Minibinder design against the ADP-ribose pyrophosphatase YjhB

A loop tryptophan was the most distinctive residue of the binding site on YjhB, a NUDIX-family ADP-ribose pyrophosphatase from Pseudoteredinibacter. All structures and binding effects described here were predicted by computer, not measured in a laboratory.

Target sequence: MNFCSDCGHKLILAIPAGDLRERHICNQCSRIHYENPKLVVGVIAHWQDQVLLCRRGIEPQKGLWCLPAGFMENGESSDEGAMREAEEETRAQLEIESLYAVYNLPHINQTYMYYLAKLITPKVEAGLETLEAQLFKQHEIPWSQLAYPSIAAALQQFFIDQKRGQFPLIHETINSQANLLGNAS

Starting binder, 65 residues: DEDRISEKDREWMAEMLREFARLAGDAEAGGRILERFLRLAEDADDDDFLELWHFTYQALRRLQR

Structure prediction before any mutation:
């Protein structure tokens, strides 16, 4: 953020009166410009003993597998956004069951919300930004090609919970570089 | 075989745990947790491997704070 969206002047970093943090402030119009974390919303969508994954067609982590997910948009609830992203990326028709996982990633100013969802039919296909969309049994998951280790952890917890018939909410914070731990080789 | 966890997948999942142990706030405890996983996982079938991995991941996560 370099310029004021109201008047076009360059922003400065300063601590406004009554605040404890530096903000981007316009010296010309005195507007304080806040930058807030982004919400990523998605699904663990299942069909029988399988889960839906999609292979990323765009950066970051292009060519790796992830859960269907994307940034929440203004004007939608988080479950609406999760369903929209899943439909856009995989053409899936889903029934949202519950909020299943919340991952806080403060090091990149993001929070991920994953909804447990049931596919109405196993018919899926790749959307415009998706190279592949596919249902996987637990052992078929390309574990070494997942975009992030937290996806692997979430998927394993899902299969454990499915066997137990109970899906307690997962709430975790990831404070480190829990990105891909090596090359995709 | 698509219905089995490949050796490459097992190696990659183990490497993920090594990195988490390296990042743990208590490196000695992280190393012990990792070593136990590697020993028990050596002869584990696919179901036991996945369960051991998840349990080990959770233990290492608790050390990261």

That tryptophan, W143, lay between two short target helices, in a site that also took in a strand at E172 to I174 and the loop after it. The binder presented its first and third helices to this surface. Each step applied two swaps to the running best, initially the starting design. Swaps always refer to binder residues.

Step 1. Carrying D9M/H54N, the binder was predicted to bind worse than the running best. In helix 1, D9 had rested on the target's W143 and hydrogen-bonded to S144, including its backbone. In helix 3, H54 had lain against the target's Q156, Q157 and I160, with a hydrogen bond to Q157. The variant could not be placed reliably, perhaps because methionine cannot reproduce the aspartate's bonds.

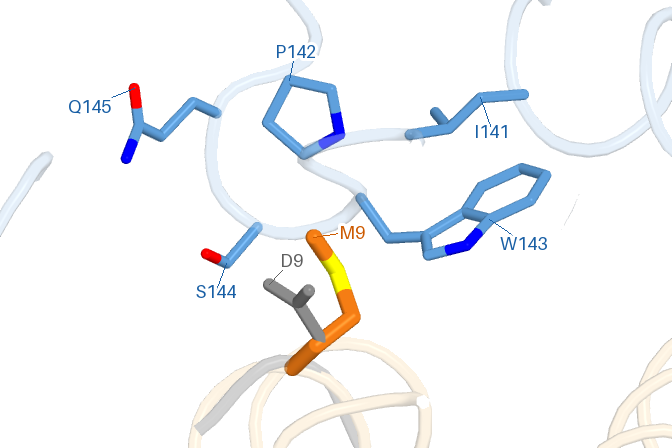
D9M overlaid on the earlier pose near W143 and S144, with the old side chain gray, the new one orange and target residues blue. In every panel, a dashed line is a polar contact in that particular model; the text counts only contacts that most of the models share.

Step 2. D9F/W12M meant a predicted loss in complex formation, and no dependable binding mode emerged. The binder's W12 had hydrogen-bonded to the target's S144 backbone and touched S144, G182 and N183. Neither new side chain is a good hydrogen-bonding partner, so the pair probably left helix 1 poorly attached to this loop.

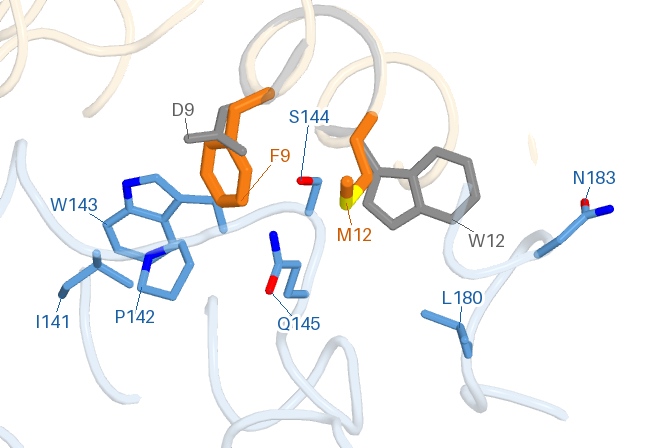
D9F/W12M overlaid on the earlier pose near target W143, S144 and N183.

Step 3. After E2M/L50R, the predicted affinity was lower, and the docking was uncertain. The first swap removed a negative charge near the target's E140, which should in principle help. However, L50 in helix 3 had nestled against the target's Q138, W143 and Q156, and a long, charged arginine was probably a poor substitute there.

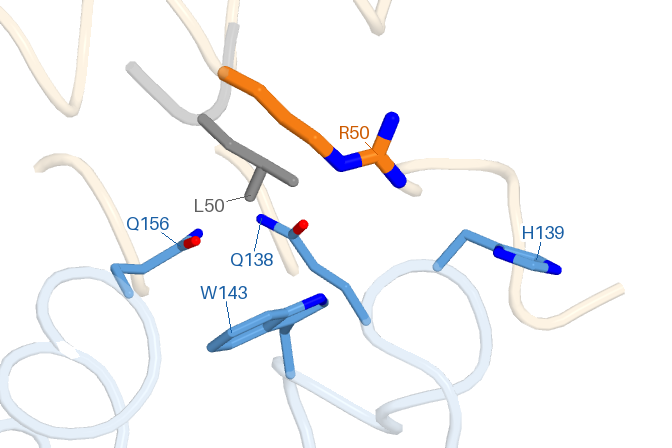
L50R beside target Q138, W143 and Q156.

Step 4. The modelled grip of the E19T/R61E variant loosened, leaving no trustworthy pose. E19 in helix 1 had touched the target's L181, while R61 in helix 3 had hydrogen-bonded to the T173 backbone and leaned on I174. Glutamate cannot donate such a bond and would bring negative charge near the target's E172, a plausible contributor.

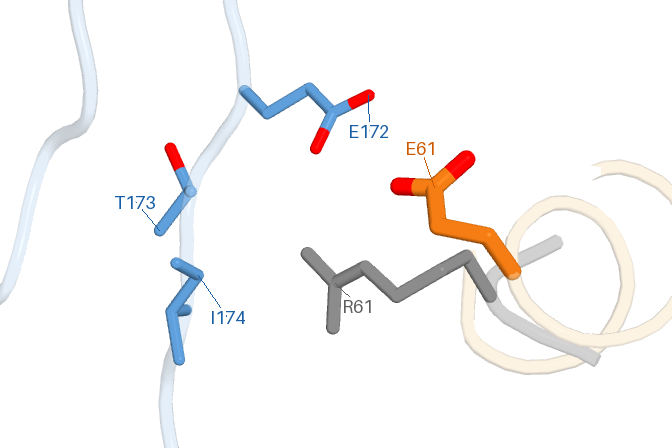
R61E beside target E172, T173 and I174.

Step 5. With H54L/Q58R in helix 3, the binder was predicted to bind better than the running best. L54 gave up the histidine's bond to the target's Q157 and its contact with I160, but packed against A153, Q156 and Q157. Where Q58 had only grazed Q157, R58 hydrogen-bonded to it and formed a salt bridge with E172. The binder's M16 also picked up L180. The swaps looked complementary, with leucine covering the helix surface and arginine taking over the polar work. Both were carried forward.

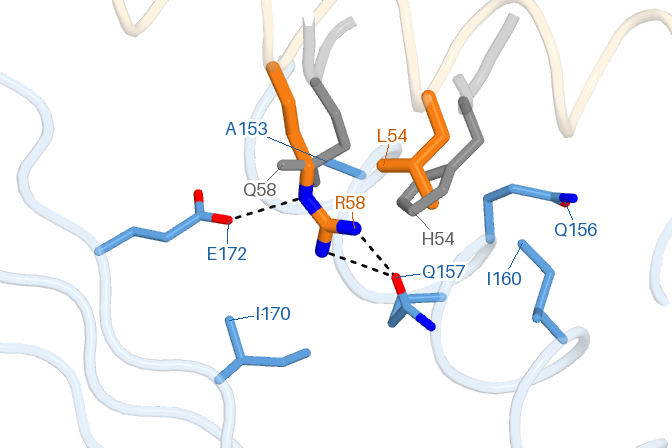
H54L/Q58R beside target A153, Q156, Q157 and E172.

Step 6. L50E/E51L brought a large predicted loss in binding, with no reliable placement. Exchanging these helix 3 side chains put a carboxylate where leucine had met the target's W143, and a leucine where E51 had touched I160. The second change looked chemically reasonable, making the charge beside the tryptophan the likelier problem.

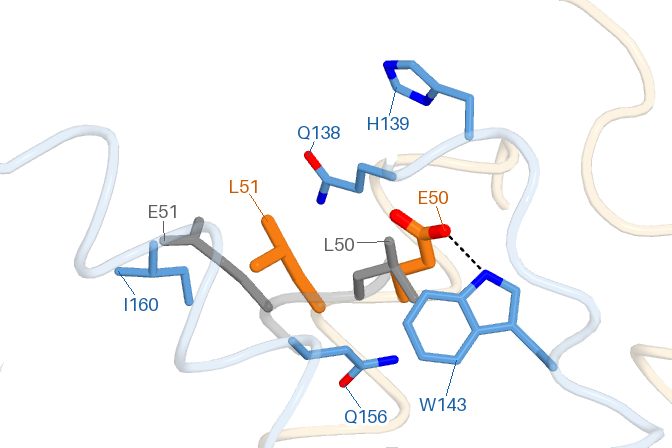
L50E/E51L beside target Q138, W143, Q156 and I160.

Step 7. After L50M/R58E, the computed affinity was far lower and the pose unresolved. Methionine kept position 50 hydrophobic, though with a different shape. Glutamate at 58 replaced the salt-bridge partner of the target's E172 with a like charge, so repulsion may have contributed.

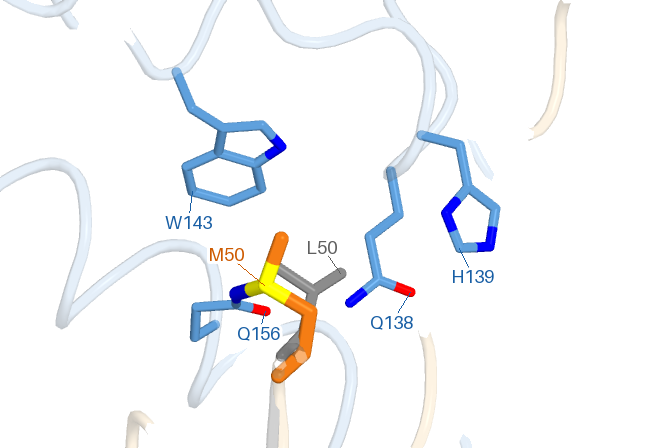
L50M beside target Q138, W143 and Q156.

Step 8. The predicted grip of the R58S/R61E variant loosened sharply, and no convincing complex formed in the model. R58 had engaged the target's Q157 and E172, and R61 had lain on I174. Serine is too short to span the same distance, and the two swaps left an acid in place of two positive charges near E172, probably a poor match.

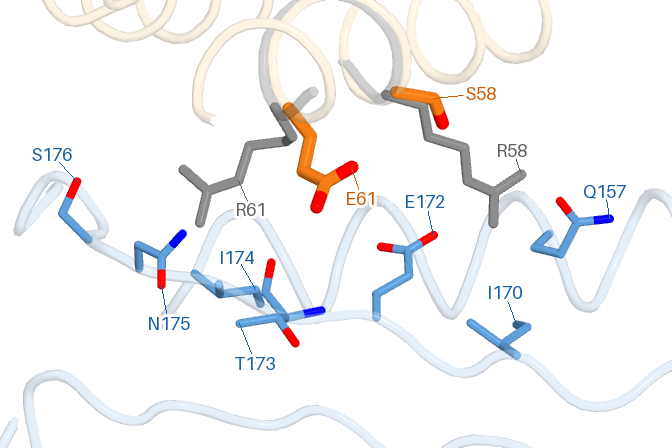
R58S/R61E overlaid on the earlier pose near target Q157, E172 and I174.

Step 9. Carrying W12T/D47H, the binder was expected to bind worse than the running best. W12 had covered the target's S144, L180 and L181, whereas the small threonine reached only S144. In helix 3, H47 lost the aspartate's hydrogen bond to the target's H139 and merely brushed Q138, H139 and K163. The binder's D3 also lost a backbone hydrogen bond with H139. New packing of D9 on S144 and R61 on E172 apparently did not compensate.

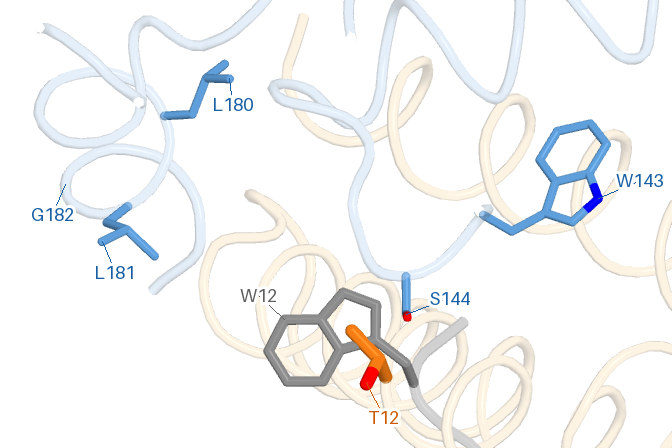
W12T beside target S144, L180 and L181.

Step 10. For R4T/Y57G, the prediction was a large loss in complex formation, without a credible pose. R4, in the binder's opening loop, had scarcely reached the target's H139, but Y57 had covered A153. Glycine removes that ring and tends to destabilize helices, so it was the more likely cause.

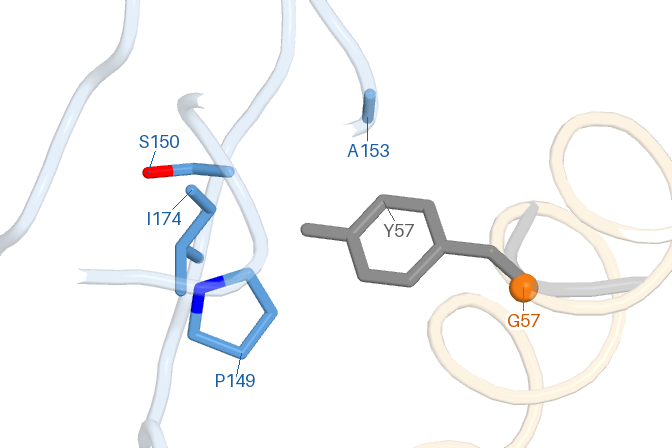
Y57G overlaid on the earlier pose near target P149, A153 and I174.

Step 11. After M13V/R58M, the predicted affinity was far lower, and the binder had no well-defined position. M13 in helix 1 had reached the target's W143, which the shorter valine might not. Methionine at 58 offered length but neither the charge for E172 nor a good bond to Q157. Three different replacements of R58 had now accompanied large predicted losses, although none was tested alone.

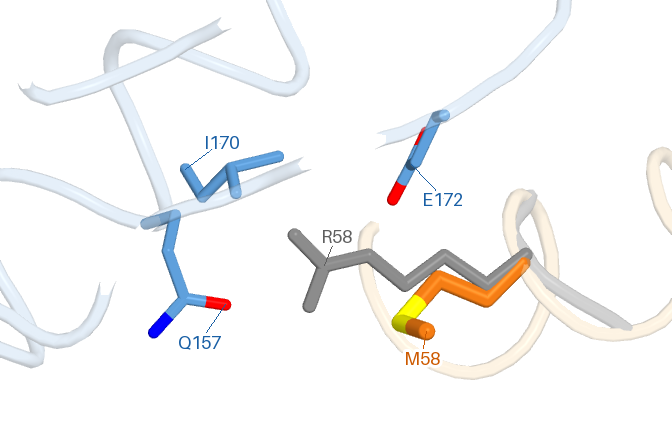
R58M overlaid on the earlier pose near target Q157 and E172.

Step 12. The modelled grip of the I5L/Q64E variant tightened. In the opening loop, I5 had touched the target's H139, while L5 settled on W143, a better hydrophobic partner. At the end of helix 3, Q64 had only skimmed the target's N175 and S176, whereas E64 hydrogen-bonded to S176. Either could explain the gain, and both entered the running best.

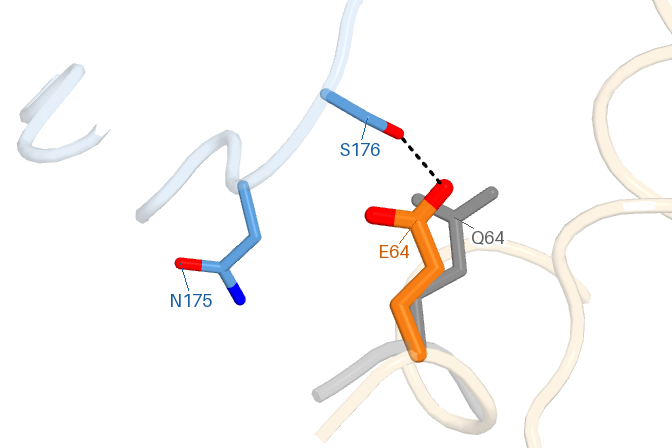
Q64E beside target N175 and S176.

Step 13. With D9L/E64R, the binder was predicted to bind far worse than the running best and could not be docked with confidence. D9 had bonded to the target's W143 and S144 backbones and the S144 side chain, and E64 to S176. Leucine resembles aspartate in shape but cannot accept hydrogen bonds. Together with steps 1 and 2, this suggested that position 9 needed its polarity.

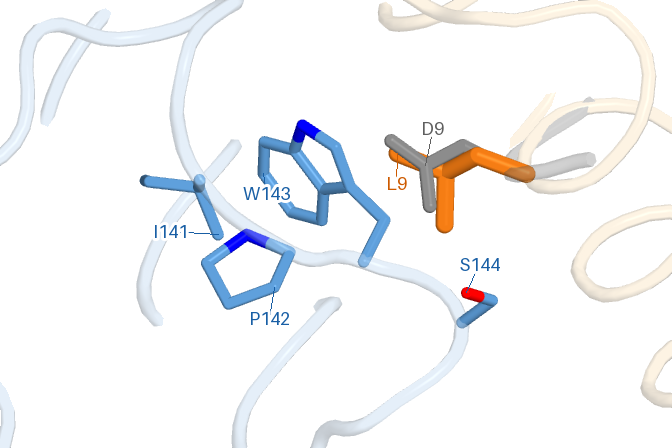
D9L overlaid on the earlier pose near target W143 and S144.

Step 14. M16S/L23E, both in helix 1, gave a predicted gain in complex formation. S16 kept the methionine's contact with the target's P149 but lost L180. E23 hydrogen-bonded to the target's S176, which leucine had hardly reached. Meanwhile the binder's W12 gained contacts with W143, Y148 and P149, possibly because serine left room for its ring. Both swaps were kept.

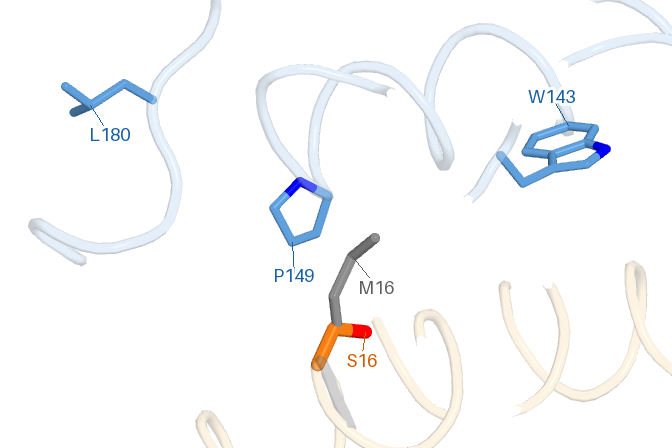
M16S beside target W143, P149 and L180.

Step 15. After F20M/E23L, the computed affinity was lower. F20 in helix 1 had packed against the target's P149 and N179, but M20 made no lasting contact, and L23 lost the bond to S176. W12 also lost its three new contacts despite the retained S16, so extra room alone did not account for them. A new contact between the binder's E2 and the target's E140 apparently offered little.

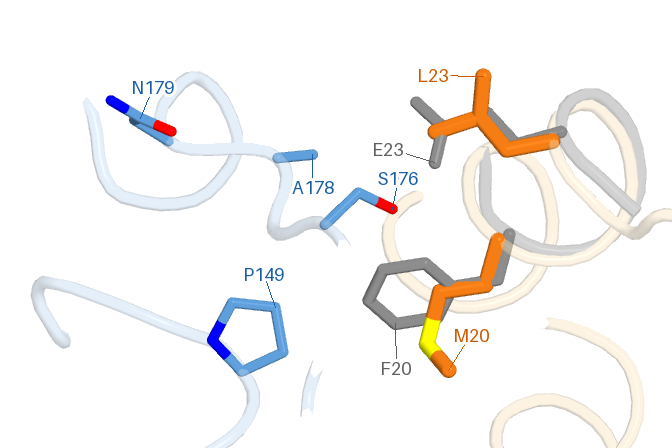
F20M/E23L beside target P149, S176 and N179.

Step 16. The predicted grip of the F20H/L50I variant loosened greatly, with no reliable pose. Histidine put a smaller, polar ring where phenylalanine had met the target's P149 and N179. Isoleucine branches closer to the backbone than leucine and may have fitted poorly against Q138, W143 and Q156. Both changes were modest, and their effects could not be separated.

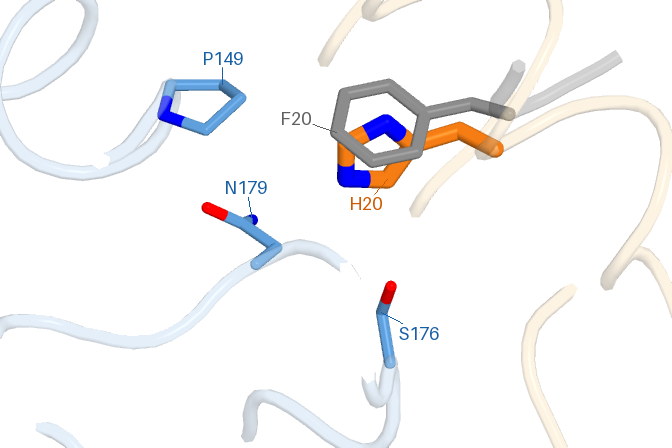
F20H beside target P149 and N179.

Step 17. Carrying D47E/E64Q, the binder was predicted to bind worse than the running best. The longer E47 traded a hydrogen bond to the target's H139 for a salt bridge with K163. E64 had by then been only marginally touching N175 and S176, and Q64 held no stable contact. The binder's D46 also left H139, and R61 lost a salt bridge with E172, losses that seemingly outweighed the new ion pair.

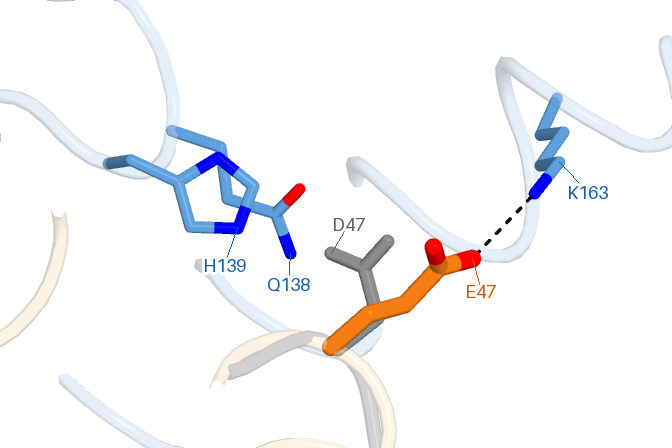
D47E beside target Q138, H139 and K163.

Step 18. M13F/E64Q produced a predicted loss in complex formation. F13 kept the target's W143 and added A152, Q64 touched S176 and bonded to its backbone, and the binder's W12 gained L146. However, D9 lost its bond to the W143 backbone, D46 left H139 and L50 left Q138. The bulkier ring may have displaced its neighbors, although D46 had also let go in step 17, which shared E64Q.

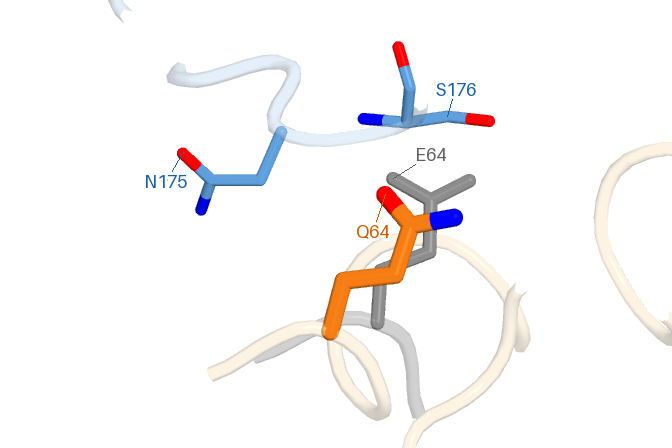
E64Q beside target N175 and S176.

The best design overall came from step 14 and carried I5L/M16S/L23E/H54L/Q58R/Q64E. It was predicted to bind far better than the start, with a confidently modelled interface.

Final sequence: DEDRLSEKDREWMAESLREFAREAGDAEAGGRILERFLRLAEDADDDDFLELWLFTYRALRRLER

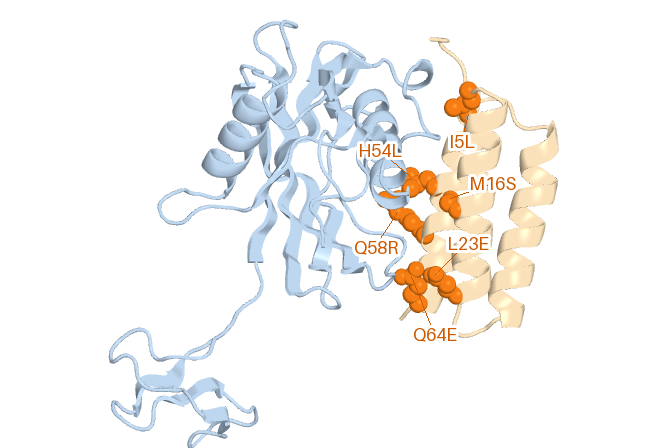
The final complex, with the target pale blue, the binder pale orange and side chains that differ from the start as orange spheres.

Because swaps came in pairs, the preferences at single positions remain inferences. The predictions favored surrounding the target's W143 with hydrophobic binder side chains: L5, W12, M13 and L50. They favored binder rings at 12, 20, 53 and 57 over the target's P149, A152 and A153, with a small serine at 16 and leucine at 54 alongside. The preferred polar anchors were D9 for the W143 and S144 backbones, D47 for H139, E23 for S176, and R58 and R61 for E172 and its surroundings. The case for E64 was less clear, since its hydrogen bond did not persist.

The predictions argued against hydrophobic residues at binder position 9, acids at 58 or 61, smaller side chains at 12, 20 or 57, and either valine or phenylalanine at 13. Leucine was the safest choice at 50, where all four replacements, even methionine and isoleucine, appeared in variants that lost a dependable pose.